# Exploring a nanobody against a HicA family toxin

The target is an addiction module toxin of the HicA family from a Nitrososphaeria archaeon.

Target sequence: MSRLPNLSARDVAKRLHKLCFKKERQKGSRLTLGRSTGEKVTLPVHCDRELSRGVMKQVINLLEDRFNYTRPEAIEFLRTGRPLKIDCPLTY

Starting nanobody, numbered sequentially along its chain: QVQLVESGGGLVQAGDSLRVSCAGSGFTFSNYALGWFRQAPGKEREFVASIMNSGKIYYADSVRGRFTISRDNAESMMYLQMNSLKPEDTAVYYCAAVKRNLLGPSSPEGYDYWGQGTQVTVSS

This is the structural model for those sequences.
Amino acid sequence: MSRLPNLSARDVAKRLHKLCFKKERQKGSRLTLGRSTGEKVTLPVHCDRELSRGVMKQVINLLEDRFNYTRPEAIEFLRTGRPLKIDCPLTY
Amino acid sequence: QVQLVESGGGLVQAGDSLRVSCAGSGFTFSNYALGWFRQAPGKEREFVASIMNSGKIYYADSVRGRFTISRDNAESMMYLQMNSLKPEDTAVYYCAAVKRNLLGPSSPEGYDYWGQGTQVTVSS
Repeated sequence: MSRLPNLSARDVAKRLHKLCFKKERQKGSRLTLGRSTGEKVTLPVHCDRELSRGVMKQVINLLEDRFNYTRPEAIEFLRTGRPLKIDCPLTY
Repeated sequence: QVQLVESGGGLVQAGDSLRVSCAGSGFTFSNYALGWFRQAPGKEREFVASIMNSGKIYYADSVRGRFTISRDNAESMMYLQMNSLKPEDTAVYYCAAVKRNLLGPSSPEGYDYWGQGTQVTVSS
């Protein structure tokens, strides 16, 4: 369970959309996603190229630190998208 | 049944220190994000501090540098060390817990379980 999944910025953005992140800004090769509660993630976008291990660890740290995922849960969420859908509390 | 019980509140003078504690039972303490909130009379419950499973800690600006949150998962305890207390810190202090923190660490609506509170009174 120590291996990080091989995901592009597009893949990670799709996963984070399930946690109510939306595209806020794209400037050059930098995509910024945000939630209305203030969480932000900036991803380097290089088409379908896989994100570096460092960027993937930043995403995992976000899931652990802001959403209280355990590390195995965060890796599984990124790999599979589970939970598949969550009502966004910010729209209610 | 998840239960949280605060203790250690009391009356102190401005400038003093006080440590309040929260004992958890009925759940695996180490799987939960934990927080401290407080409520003064006539005011809404406000965020004080929280600590995630990862050890990530968040503080309200009004207490940063004066308060320290910690947890002891082996003893199912959370603590709030409050230094340099001010009369404005007077409130009932509540501990709170949630497994998945979807509303952010500072939102009371994001926490599922609450203690009954402990009174902290800071006189001038």

All structures, and whether each substitution helps or hurts binding, are computed predictions unconfirmed by measurement.

## 1. What does R100Y do in the binder's CDR3?

It ranks about level with the starting design, which remains the current lead. Arginine rests against the target's Y69 and forms a salt bridge with E73. Tyrosine touches both, hydrogen bonds to E73 and reaches the target's L84, so added packing may offset the lost charge pair.

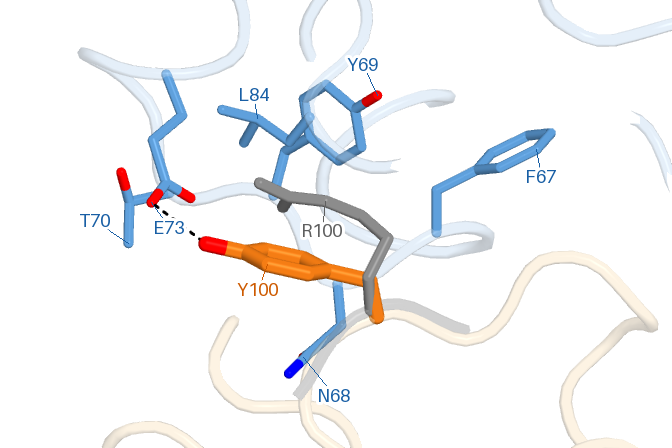
R100Y, with the old side chain gray, the new one orange and target residues including Y69, E73 and L84 blue. Here and below, any dashes link polar atoms that lie close in one sampled model; some don't hold up in repeat predictions, and the text doesn't count them.

## 2. How does A33F fare in CDR1?

It ranks far worse. Alanine sits against the target's N68, and the phenylalanine variant cannot be placed with confidence. There may be too little room for a ring.

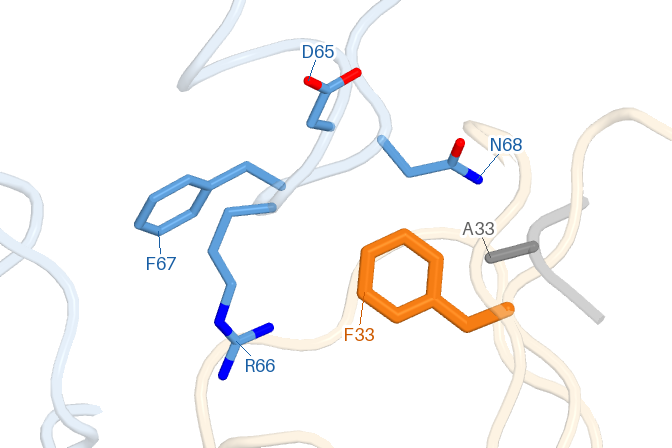
A33F beside the target's D65, R66, F67 and N68.

## 3. What comes of K99R in CDR3?

Predicted binding is essentially unchanged, so lysine stays. Both residues hydrogen bond through their backbone to the target's N68. Arginine adds a salt bridge to the target's E73, but that contact brings no evident advantage.

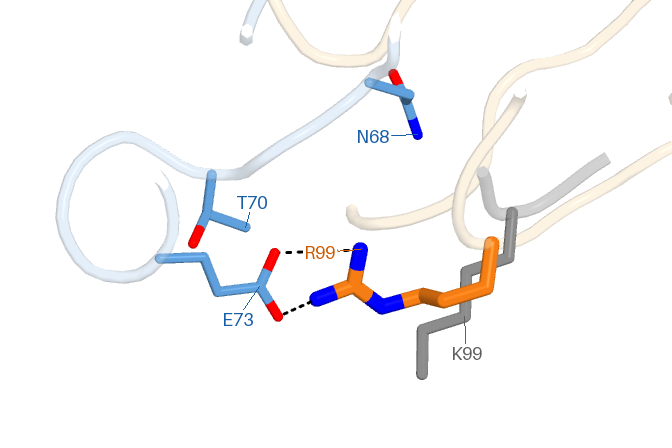
K99R near the target's N68, T70 and E73.

## 4. How does L102I affect CDR3?

It is expected to hurt. Leucine touches the target's I86 while its backbone hydrogen bonds to R35. With isoleucine the binding geometry is uncertain; although it is similarly hydrophobic, its branch next to the backbone may fit less well.

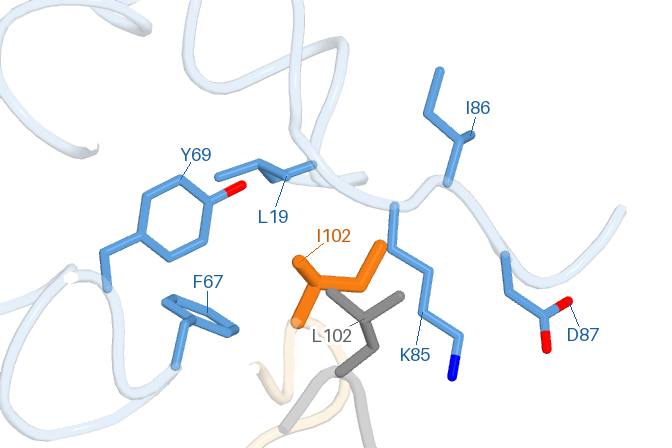
L102I among the target's L19, F67, Y69 and I86.

## 5. What happens with Y58S in CDR2?

This variant comes out behind in the prediction. Tyrosine lies along the target's R66 and hydrogen bonds to it and to the backbone of D65. Serine is probably too short to do the same, though no reliable model shows where it sits.

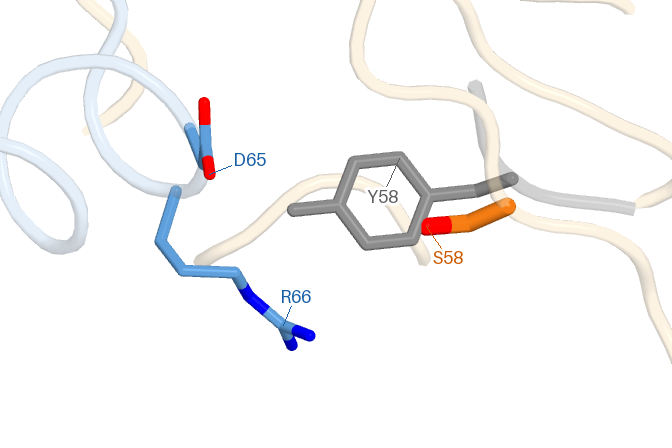
Y58S with the target's D65 and R66.

## 6. Where does A33Y in CDR1 rank?

It ranks far worse than the current lead. Alanine's contact with the target's N68 gives way to an uncertain arrangement. As with phenylalanine, crowding is a plausible cause, and a hydroxyl would not relieve it.

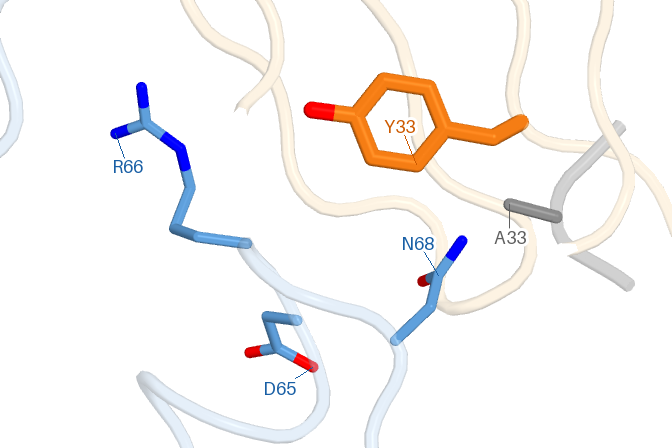
A33Y near the target's D65, R66 and N68.

## 7. What is the effect of R100G in CDR3?

It is expected to hurt greatly, and yields no dependable complex. Glycine has no side chain to cover the target's Y69 or pair with E73 as arginine does, and it may also loosen the loop.

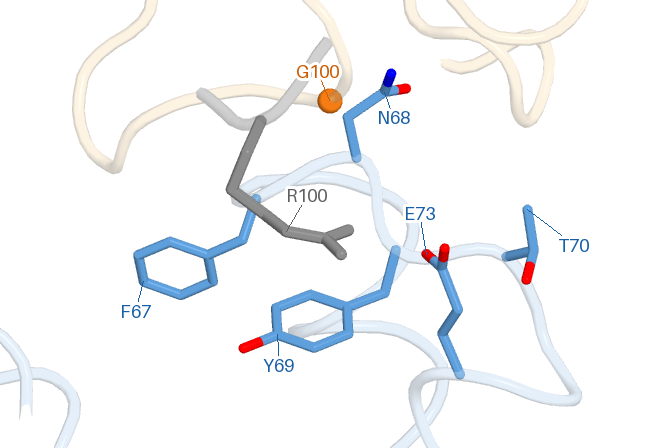
R100G overlaid on the earlier design's pose, near the target's Y69 and E73.

## 8. How does L103E in CDR3 compare?

It ranks worse. Leucine makes a nonpolar contact with the target's P89. Glutamate's placement is unresolved, but a charged group would likely be a poor partner for the proline ring.

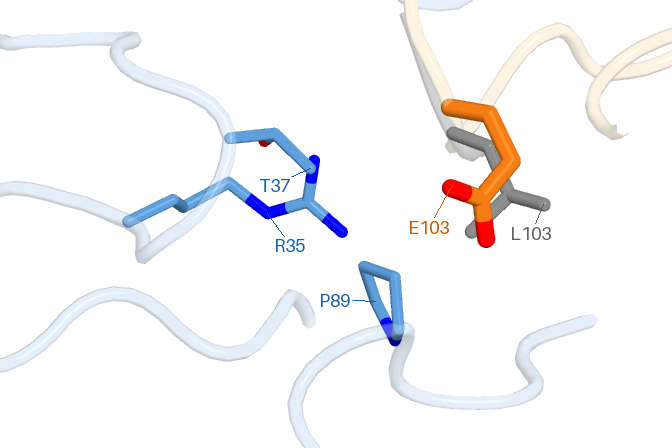
L103E beside the target's R35, T37 and P89.

## 9. What does N101E change in CDR3?

The variant falls far behind in the prediction, with no trustworthy binding geometry. Asparagine nestles against the target's F67, and their backbones share a hydrogen bond. Glutamate could in principle keep that bond, so its extra length or charge is the likelier problem.

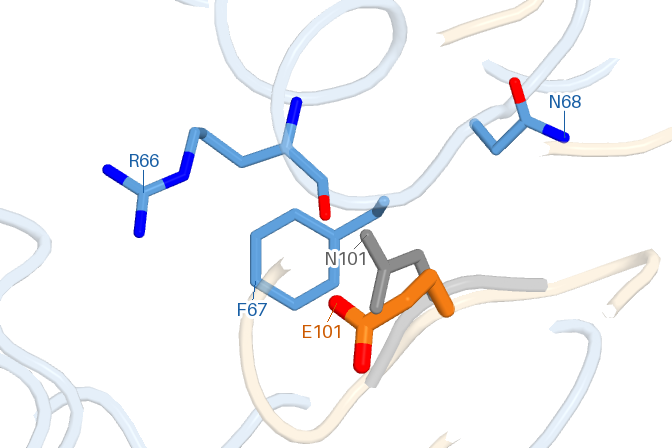
N101E next to the target's R66, F67 and N68.

## 10. What about S54H in CDR2?

It is expected to hurt. Serine touches the target's E64 and hydrogen bonds to D65. Histidine cannot be positioned reliably, and its ring may be too bulky this close to the target's helix.

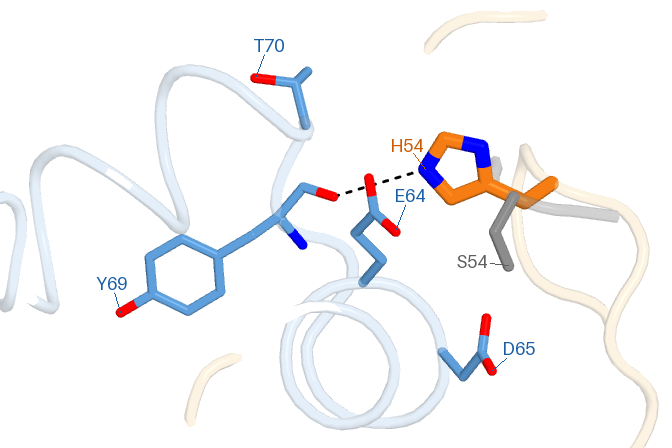
S54H near the target's E64, D65, Y69 and T70.

## 11. How does CDR1 respond to A33P?

The variant ranks far worse, and it is unclear whether alanine's contact with the target's N68 survives. Proline is fairly small, but it restricts the backbone and lacks an amide hydrogen, which could distort the base of the loop.

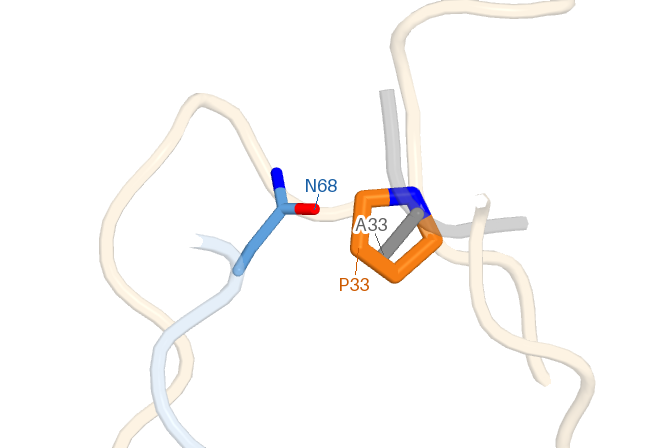
A33P beside the target's N68.

## 12. What follows from S54D in CDR2?

It comes out far behind in the prediction. No convincing complex emerges, but charge repulsion is a reasonable inference: aspartate puts a negative charge where neutral serine meets the target's acidic E64 and D65.

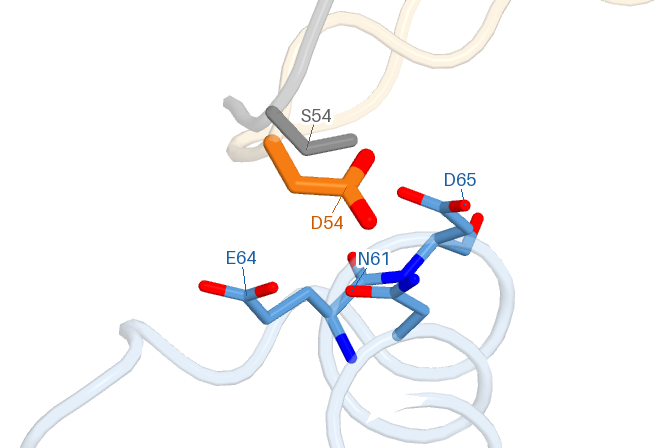
S54D overlaid on the earlier design's pose, with the target's N61, E64 and D65.

## 13. How does N31I fare in CDR1?

It ranks better and becomes the current lead. Asparagine only grazes the target's N68, whereas isoleucine hydrogen bonds to it through the backbone and leans on the target's T70, whose methyl group suits a nonpolar neighbour.

The binder's N53 also gains hydrogen bonds to the target's N68 side chain and the backbone of N68 and Y69. This suggests that the substitution helps seat CDR1 and CDR2 together.

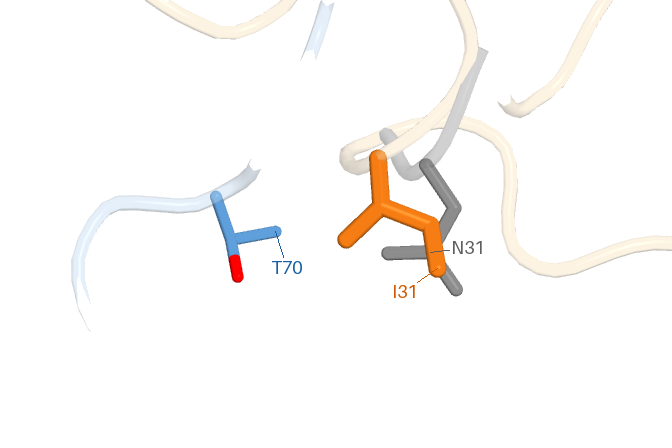
N31I next to the target's T70.

## 14. What does R100Y in CDR3 do alongside N31I?

It comes out ahead in the prediction and joins N31I in the current lead. Here arginine already touches the target's Y69 and L84 and forms its salt bridge with E73. Tyrosine keeps that packing, extends it to the target's E73 and K85, and replaces the salt bridge with a hydrogen bond. Meanwhile the binder's L102 loses contact with the target's L84.

The same substitution is neutral in the starting design, so its benefit appears to depend on I31, although the contacts do not clearly show why.

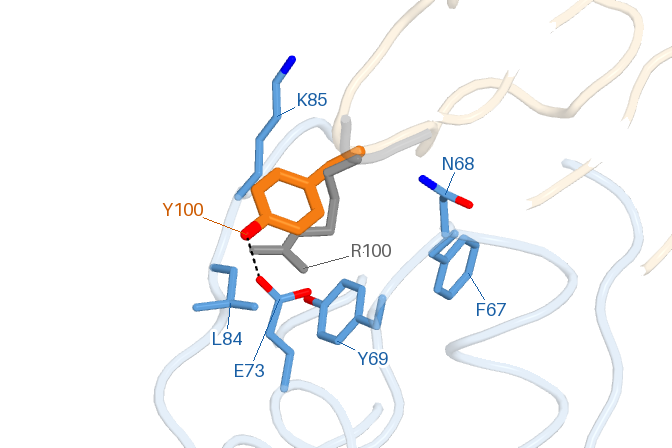
R100Y among the target's Y69, E73, L84 and K85.

## 15. What happens with L102Y in CDR3?

It is expected to help, and is carried forward with N31I and R100Y. Leucine contacts the target's F67, K85, I86 and D87. Tyrosine keeps F67, I86 and the backbone hydrogen bond to R35, while trading K85 and D87 for the target's L19, Y69 and P89.

It also hydrogen bonds to Y69. A ring with a polar tip seems well matched to this largely hydrophobic patch.

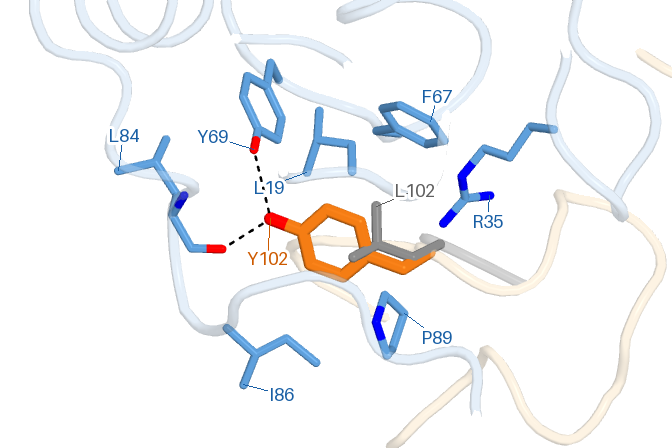
L102Y among the target's L19, R35, F67, Y69, I86 and P89.

## 16. Where does A33M in CDR1 land?

It ranks worse than the current lead. Methionine touches the target's N68 just as alanine does, and the binder's M52 gains a contact with the target's R66. These contacts do not explain the decline, though it fits a preference for a small residue here.

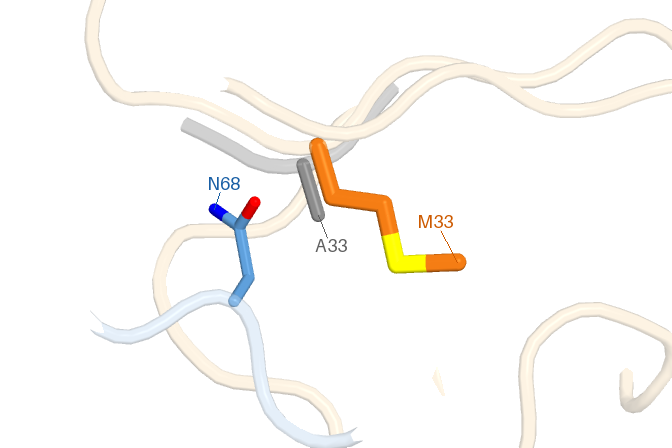
A33M with the target's N68.

## 17. What is the effect of K99I in CDR3?

It is expected to hurt substantially. In the current lead, lysine forms a salt bridge with the target's E73 as well as its backbone hydrogen bond to N68. Isoleucine, whose position is uncertain, cannot supply the charge, and its branched shape may disturb the backbone.

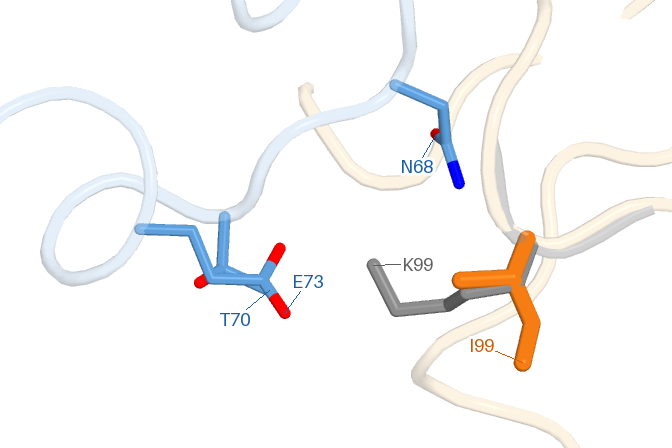
K99I overlaid on the earlier design's pose, near the target's N68, T70 and E73.

## 18. How does Y100L in CDR3 compare?

It ranks far worse and gives no reliable bound structure. Tyrosine lies against the target's Y69, E73 and L84 and hydrogen bonds to E73. Leucine probably lacks the reach and polar tip that both tyrosine and arginine offer.

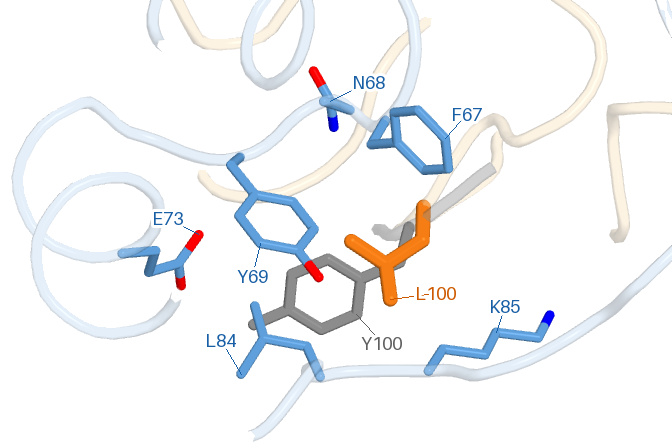
Y100L beside the target's Y69, E73, L84 and K85.

## What does this target want from a binder?

The best design overall carries N31I, R100Y and L102Y. It ranks far better than the start, and its interface is predicted with moderate confidence.

Final sequence: QVQLVESGGGLVQAGDSLRVSCAGSGFTFSIYALGWFRQAPGKEREFVASIMNSGKIYYADSVRGRFTISRDNAESMMYLQMNSLKPEDTAVYYCAAVKYNYLGPSSPEGYDYWGQGTQVTVSS

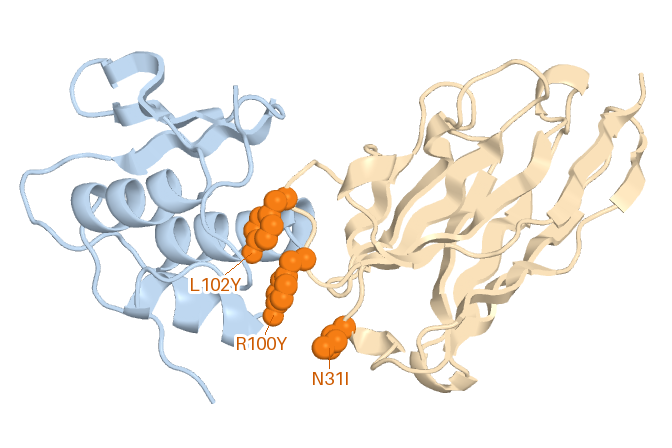
The final complex, with the target pale blue, the binder pale orange and the side chains from N31I, R100Y and L102Y as orange spheres.

The predictions favor a binder whose loops converge on the target from D65 to E73, with the backbones of binder residues 31, 53 and 99 hydrogen bonding to the target's N68. In CDR1 they prefer isoleucine at 31, against the target's T70, and a small alanine at 33. In CDR2, a small neutral serine at 54 and a long aromatic tyrosine at 58 suit the target's D65 and R66.

In CDR3 they favor lysine or arginine at 99 and, alongside I31, tyrosine at 100, both positions engaging the target's E73. Asparagine at 101 pairs its backbone with the target's F67, while tyrosine at 102 reaches the patch around the target's L19, Y69 and I86.

They argue against bulk or proline at 33, histidine or aspartate at 54, serine at 58, isoleucine at 99 or 102, glycine or leucine at 100, and glutamate at 101 or 103. They also suggest that a neutral substitution deserves another try once another part of the interface has changed.